The target is the tRNA-splicing endonuclease (endA) of Methanosarcina mazei, an enzyme that cuts introns out of precursor tRNAs. The site is formed mainly by helices and loops, with nonpolar side chains lying among charged ones.

Target sequence: MNLLKTQLKGDRVLAGKEAVAELYKTGYFGRPKDDGLELSLVEAAYLQSRGKLDIELEGKLLGFRAFFEQASLRQQNFELKYIVYKDLKERGYYVQPSAADFRVYPRGSHPGKSAAKIFVHVLSERQPLSVKLLQESVASAENVHKQFILAVVDEESDLTFYEIKSASPKGEMPEPFPAVKADATFLEDRVIAWDAEASGALYSRGFYGKMLDPERLQLSLVESLYLFSRGVIVVRDRKGKIFSFDEFVEKASEIEGSFLRKYSAYKALRDSGHVVKTGFKFGTHFRVYRKVESIEKIPHSEYLVNVIPEDYEFRLPVMSGAVRLANSVRKRMLFAVEKGEEVEYLDIGRVKM

The binder is a 102-residue minibinder that meets this site with its second and third helices.

Starting design: SPEVRELAKEIQEEIQKLLKEIQDLAKRAKELGDPMAARLVRLLAMTIKEYLEQLMYMIKRALETGDPELIQYAEFLLELAKQFIKRLEQRVKRLEQQAEEG

This is the structural model for those sequences.
């Protein structure tokens, strides 16, 4: 086998027309051009490491170290991209480098057989991940009907892959609430509804709160504001004065960090037909049920939900921990992104390539 | 009952006026210089708007079932809504004055 001569130019490696037959037709490396084959830097490094080509820069032959150092200067995150490219190739995937990092063909397919169905984005575990950029990348992939995968490289160069999707969770709980005249009192850090009939209906049909005894219902602050905002309960202080909404929010915010953000997601989930309970046992804001038919037969919750602002930046080890925990208890992990008055959801799960 | 229908109509007209006031407060909140204060005012305005919409639904149900207790309850909640709006308007005015003076 003769080694192909190639030229490093800019952020590309250029090969002659003989490389089309030897590299493109046999393995779908590079992009054919009128006068030869254009290789990305990661493709060139991979092929050089396998003894398939020589690379020159300004007439000087580059060894692997010298080329790798040149590629590192010419492409952001080149080292991480090479690690991911090499791993995917060794797993048997056909991989096309692109502006969105990699386009990947499903197992058993290649460019001559089908379109690429997977976009892979590469990050170090140490790099922050903007929620805004993530939402944009996911939307771009979904607009062309592709799966979006995040490849995270740790400090030992081990890879973890996450599938990230937009989600529109819909519950199956019937509407509406009963129209009730229910007085409730804000006591310390929670709200008590006093009327036995209203409390029973809220608990057994709406799955709000927890019965303190057979006649009285204990409500969380987000549950209370939701019911109050819909005229289902009236909330009084210890002196019997009815709260205004702003007084309630002020007091609740003194007690609960991020109360307003949590409430926005609570409201959105309830409005879309879910039962929503605290996720404290799972280290999340909420656990969420698509449907609950009776208090005696509560199913497993389907989602764990954390609420984040639109300018949030993931720390990847924290994201990994949340996703791992949800997977260990067979739940989906949703990140509810608060955008003004609306909430958008990202479904993040670990996948095996 | 013609008396119940007339009362329901009066309540519904009042709710429509209050909904317009809430829309105005939400618009004024967008002009506030403090992003956190603006977000809080918009949340409170949306909360009151939905509360008023629920009251409209109660009136509709009361007319369908002929239930005077629902009309009385809606009237009670309407008086609370007026107080909520008054408090929110006072908050917006103070925030607007702070922006002009600062």

All structures here are computed, and every binding outcome is a prediction drawn from a modeled interface, not a measurement. Each variant is made from the reference, the best design so far, and compared with it. Residues numbered up to 102 below are the binder's, and all higher numbers are the target's.

The first mutation is Y to I at position 51, in helix 2, where the tyrosine rests against the target's S229, G231 and F245. For the binder in complex with the target, this is predicted to be a strongly affinity-reducing change. The binder can no longer be placed reliably, so there are no new contacts to interpret. Isoleucine branches right beside the backbone, a shape that may fit this spot poorly.

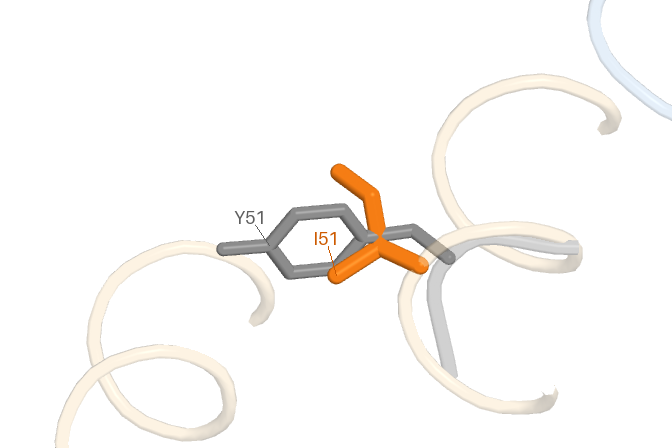
Y to I at position 51, with the old binder laid onto the new pose, the old side chain gray and the new one orange; target residues are blue in close-ups, but none is near enough to draw here. Only one of the repeated predictions is pictured each time, with dashes for its possible hydrogen bonds; only those that persist from model to model count as bonds in the text.

In helix 3, F to M at position 76 replaces a ring that lies against the target's I242. In the prediction, this mutant looks like a step backward. Methionine finds no steady partner, and the binder's Y73 loses its hydrogen bond to the G231 backbone. Helix 2 gains contacts with Y263 and E341, but these apparently cannot make up for the ring.

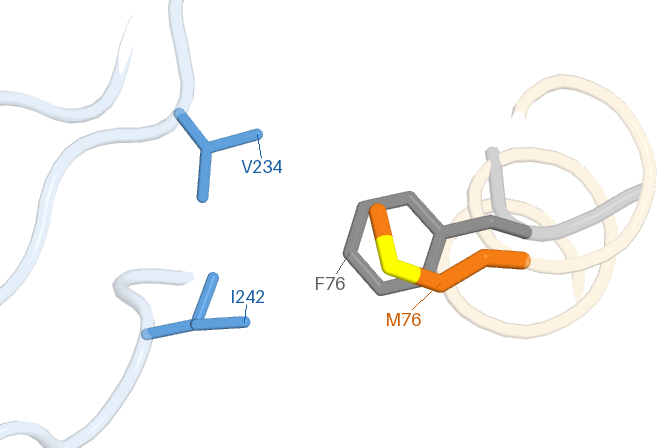
F to M at position 76, with the target's V234 and I242.

Y to Q at position 51 puts an amide in place of the ring touching S229, G231 and F245. In this variant, the modeled interaction with the target is preserved. Glutamine still reaches F245 and hydrogen bonds to the backbone of F228, while the binder's F84 loses touch with that residue. The new bond may offset the lost packing.

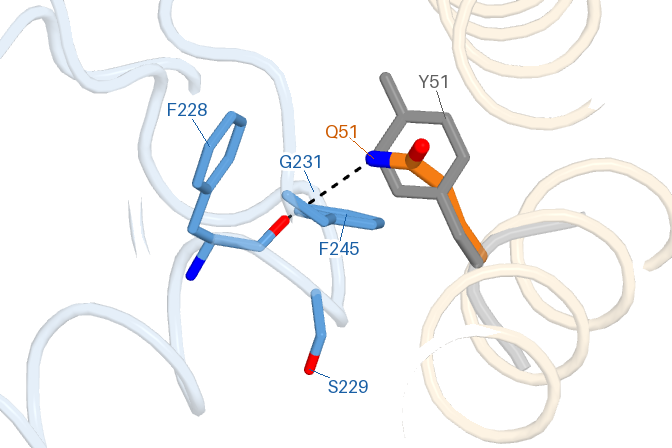
Y to Q at position 51, with the target's F228, S229, G231 and F245.

Y to F at position 51 removes only the hydroxyl from that same ring. It seems from the model that this variant binds more strongly than the reference, and it becomes the new reference. F51 keeps the tyrosine's packing partners, and its backbone now hydrogen bonds to the backbone of S229. A wholly nonpolar side chain probably lets the helix settle more snugly here.

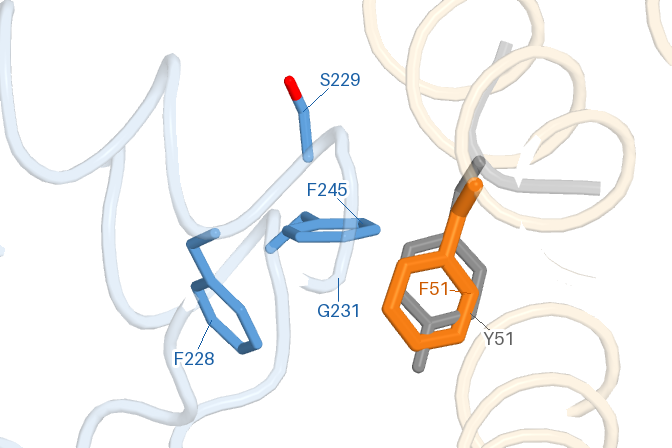
Y to F at position 51, with the target's F228, S229, G231 and F245.

L to F at position 43 enlarges a helix 2 side chain that leans on the target's L260. Once it is introduced, the design is predicted to become a tighter binder, and F43 is carried forward with F51. The ring retains L260 and also reaches Y263, so it likely covers more of this nonpolar patch.

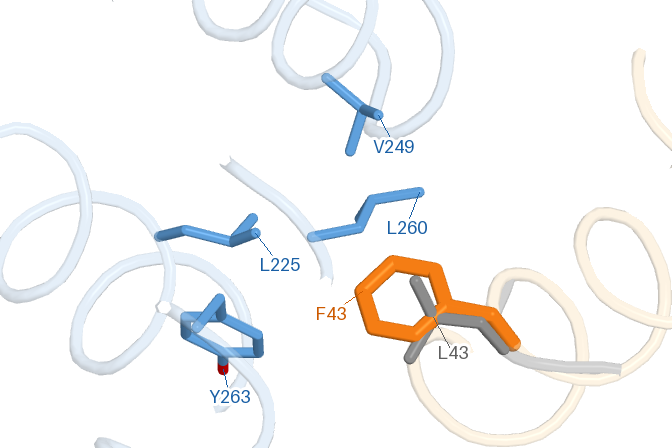
L to F at position 43, with the target's L225, V249, L260 and Y263.

F to L at position 51 exchanges the ring lying on S229, G231 and F245 for an aliphatic side chain. With this mutation, the computed complex stays about as stable as before, and the reference keeps F51. Leucine gives up G231 but holds the other contacts, including the backbone hydrogen bond, and the binder's E50 gains packing against S229 and K267. An aromatic ring therefore appears dispensable here.

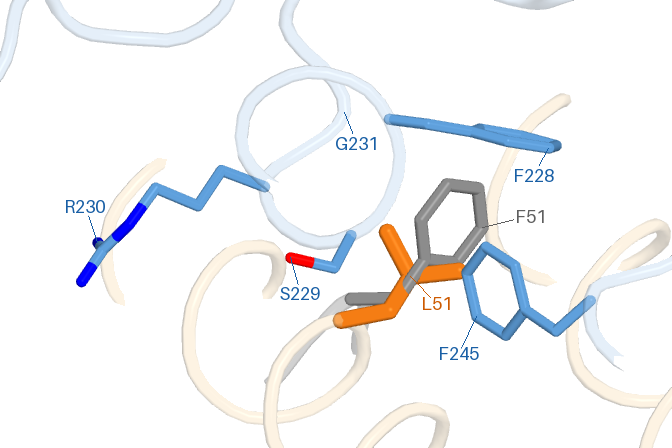
F to L at position 51, with the target's F228, S229, R230, G231 and F245.

R to M at position 39 removes a positive charge from helix 2, at a residue with no consistent target contact in the reference. For the complex, this is computed to be a severely affinity-reducing change. The model yields no trustworthy binding arrangement, and the reference's contacts do not explain why.

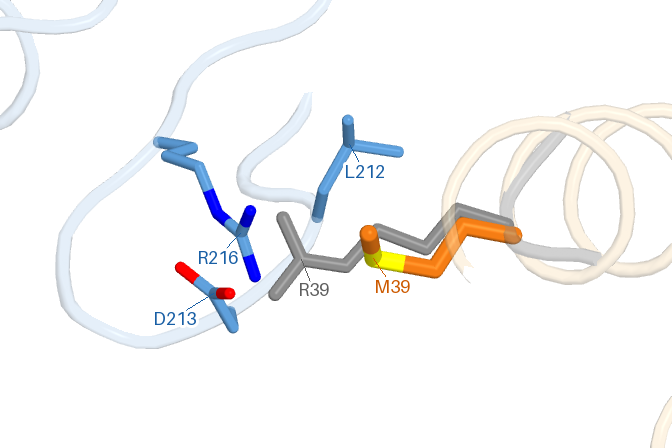
R to M at position 39, with the old binder laid onto the new pose and the target's L212, D213 and R216.

L to N at position 80 alters a helix 3 residue that sits against the target's I242. As modeled, the mutant looks like a large step backward. Its placement on the target becomes uncertain. A plausible reason is that a short, polar amide is a poor substitute for leucine against the hydrocarbon side chain of I242.

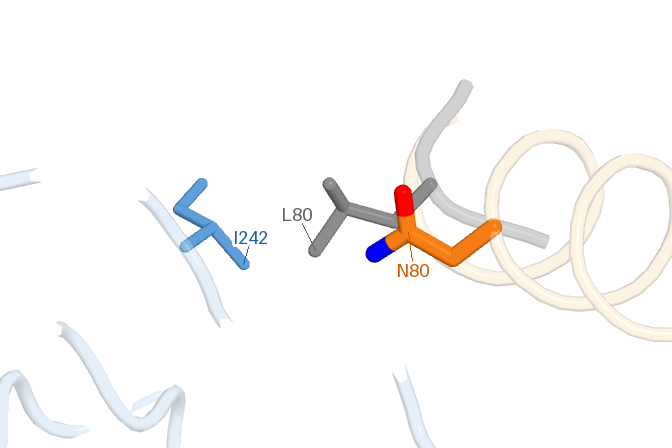
L to N at position 80, with the target's I242.

Q to H at position 54 changes the helix 2 residue lying along the target's R230. In this variant, the predicted interaction is strengthened, and H54 joins the reference. Histidine also rests on R230, while the binder's Y73 and L77 lose their contacts with G231. A flat ring may suit the arginine better, though the contacts alone do not account for the gain.

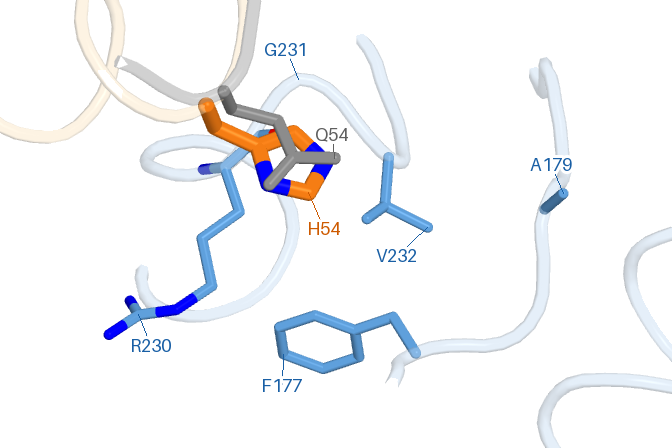
Q to H at position 54, with the target's F177, A179, R230, G231 and V232.

F to V at position 76 trades the ring on I242 for a small, branched side chain. This variant is expected to bind less strongly than the reference. Valine makes no lasting contact with the target, although the binder's R42 and M58 pick up E341 and A179. As with methionine, being nonpolar seems insufficient without the ring's breadth and reach.

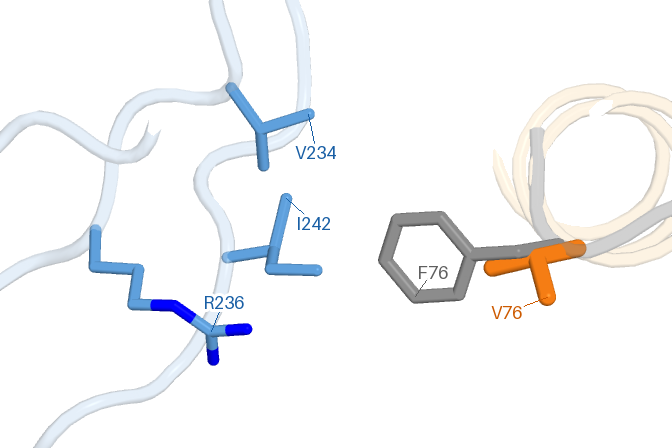
F to V at position 76, with the target's V234, R236 and I242.

T to L at position 47 replaces a small, polar helix 2 residue that touches the target's F245. Once leucine is introduced, the design is predicted to be neither a tighter nor a weaker binder, so the reference stands. L47 reaches L225 and Y263 as well as F245. The wider contact brings no clear benefit, perhaps because fitting leucine in has a cost of its own.

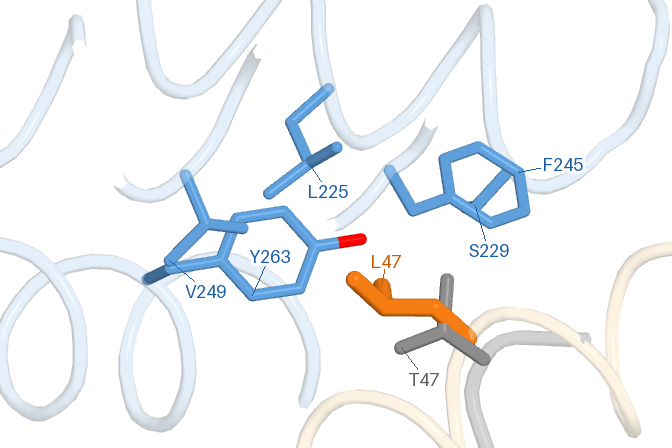
T to L at position 47, with the target's L225, S229, F245, V249 and Y263.

T to I at position 47 starts from the same threonine on F245. Owing to this mutation, the modeled complex strengthens slightly, and I47 is carried forward. Isoleucine touches L225 and F245, and the binder's L44 and R39 gain V249 and L260, while R42 loses a salt bridge to E341. Keeping threonine's branched shape while adding nonpolar surface may explain the small advantage.

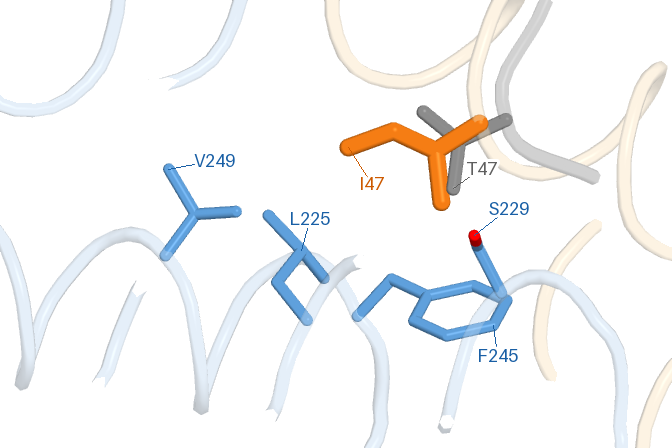
T to I at position 47, with the target's L225, S229, F245 and V249.

M to E at position 46 puts a negative charge on helix 2, where methionine lies against the target's K267. For the bound pair, this is predicted to be an affinity-reducing change. Glutamate only grazes K267 and forms no salt bridge with it. The lysine already pairs with the binder's E50, so another acid may offer less than methionine's packing does.

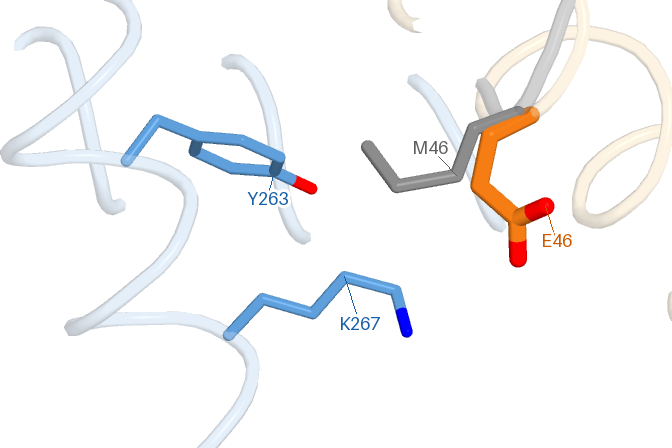
M to E at position 46, with the target's Y263 and K267.

Y to N at position 57 shrinks a helix 2 residue that has no regular partner on the target. In the computed comparison, the mutant looks like a wash and is not kept. Asparagine has no steady contact either, which suggests that this position contributes little to the interface.

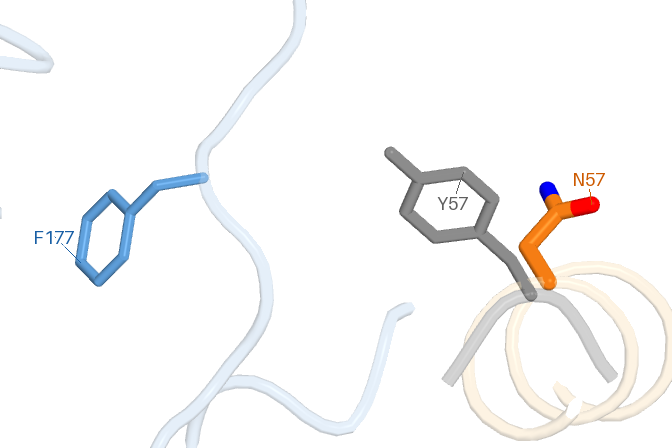
Y to N at position 57, with the target's F177.

F to W at position 43 enlarges a ring that, in the current reference, nestles among the target's L225, V249, L260 and Y263. In this variant, the predicted interaction is about unchanged, and F43 stays. Tryptophan keeps L260 and Y263 but exchanges L225 and V249 for the more polar S264 and E341. The extra bulk seems to shift the contact without improving it.

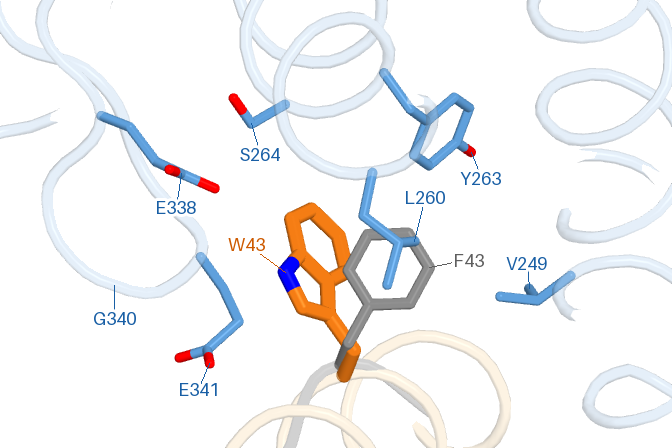
F to W at position 43, with target residues including V249, L260, Y263, S264 and E341.

The best design overall combines L to F at position 43, T to I at position 47, Y to F at position 51 and Q to H at position 54. It is predicted to bind far better than the starting design, and its interface is modeled with confidence.

Final design: SPEVRELAKEIQEEIQKLLKEIQDLAKRAKELGDPMAARLVRFLAMIIKEFLEHLMYMIKRALETGDPELIQYAEFLLELAKQFIKRLEQRVKRLEQQAEEG

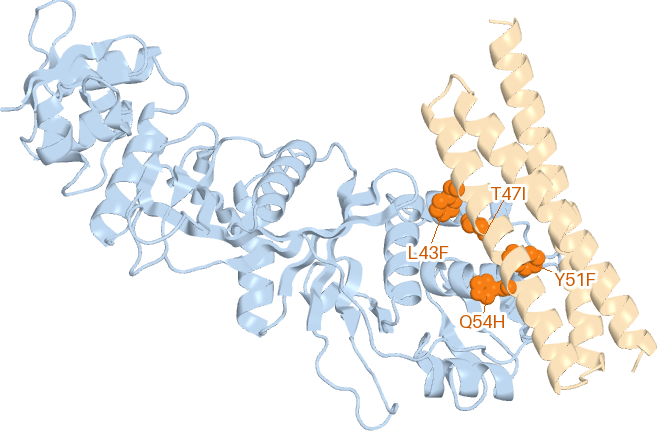
The whole final complex, with the target pale blue, the binder pale orange and the side chains that differ from the start as orange spheres.

The predictions favor a binder whose helix 2 lays a nonpolar face over the target's L225, F245, V249, L260 and Y263. That means an aromatic ring at position 43, where tryptophan adds nothing over phenylalanine, and isoleucine by a small margin at 47. Position 51 does best with phenylalanine or leucine against S229 and F245. Around this face, the models prefer histidine at 54 against R230 and methionine over glutamate at 46 against K267.

On helix 3, the predictions favor F76 and L80 covering the target's I242. The final model also has the binder's L44, I48 and F84 on F245, E50 paired with K267, and R87 and R91 forming salt bridges to the acidic patch of D246, E247 and E250, though no variant tests these residues. The changes to avoid most, by prediction, are isoleucine at 51, asparagine at 80 and methionine in place of R39, which pairs with the target's E338 in the final model. Replacing the ring at 76 with methionine or valine carries a smaller but clear predicted cost.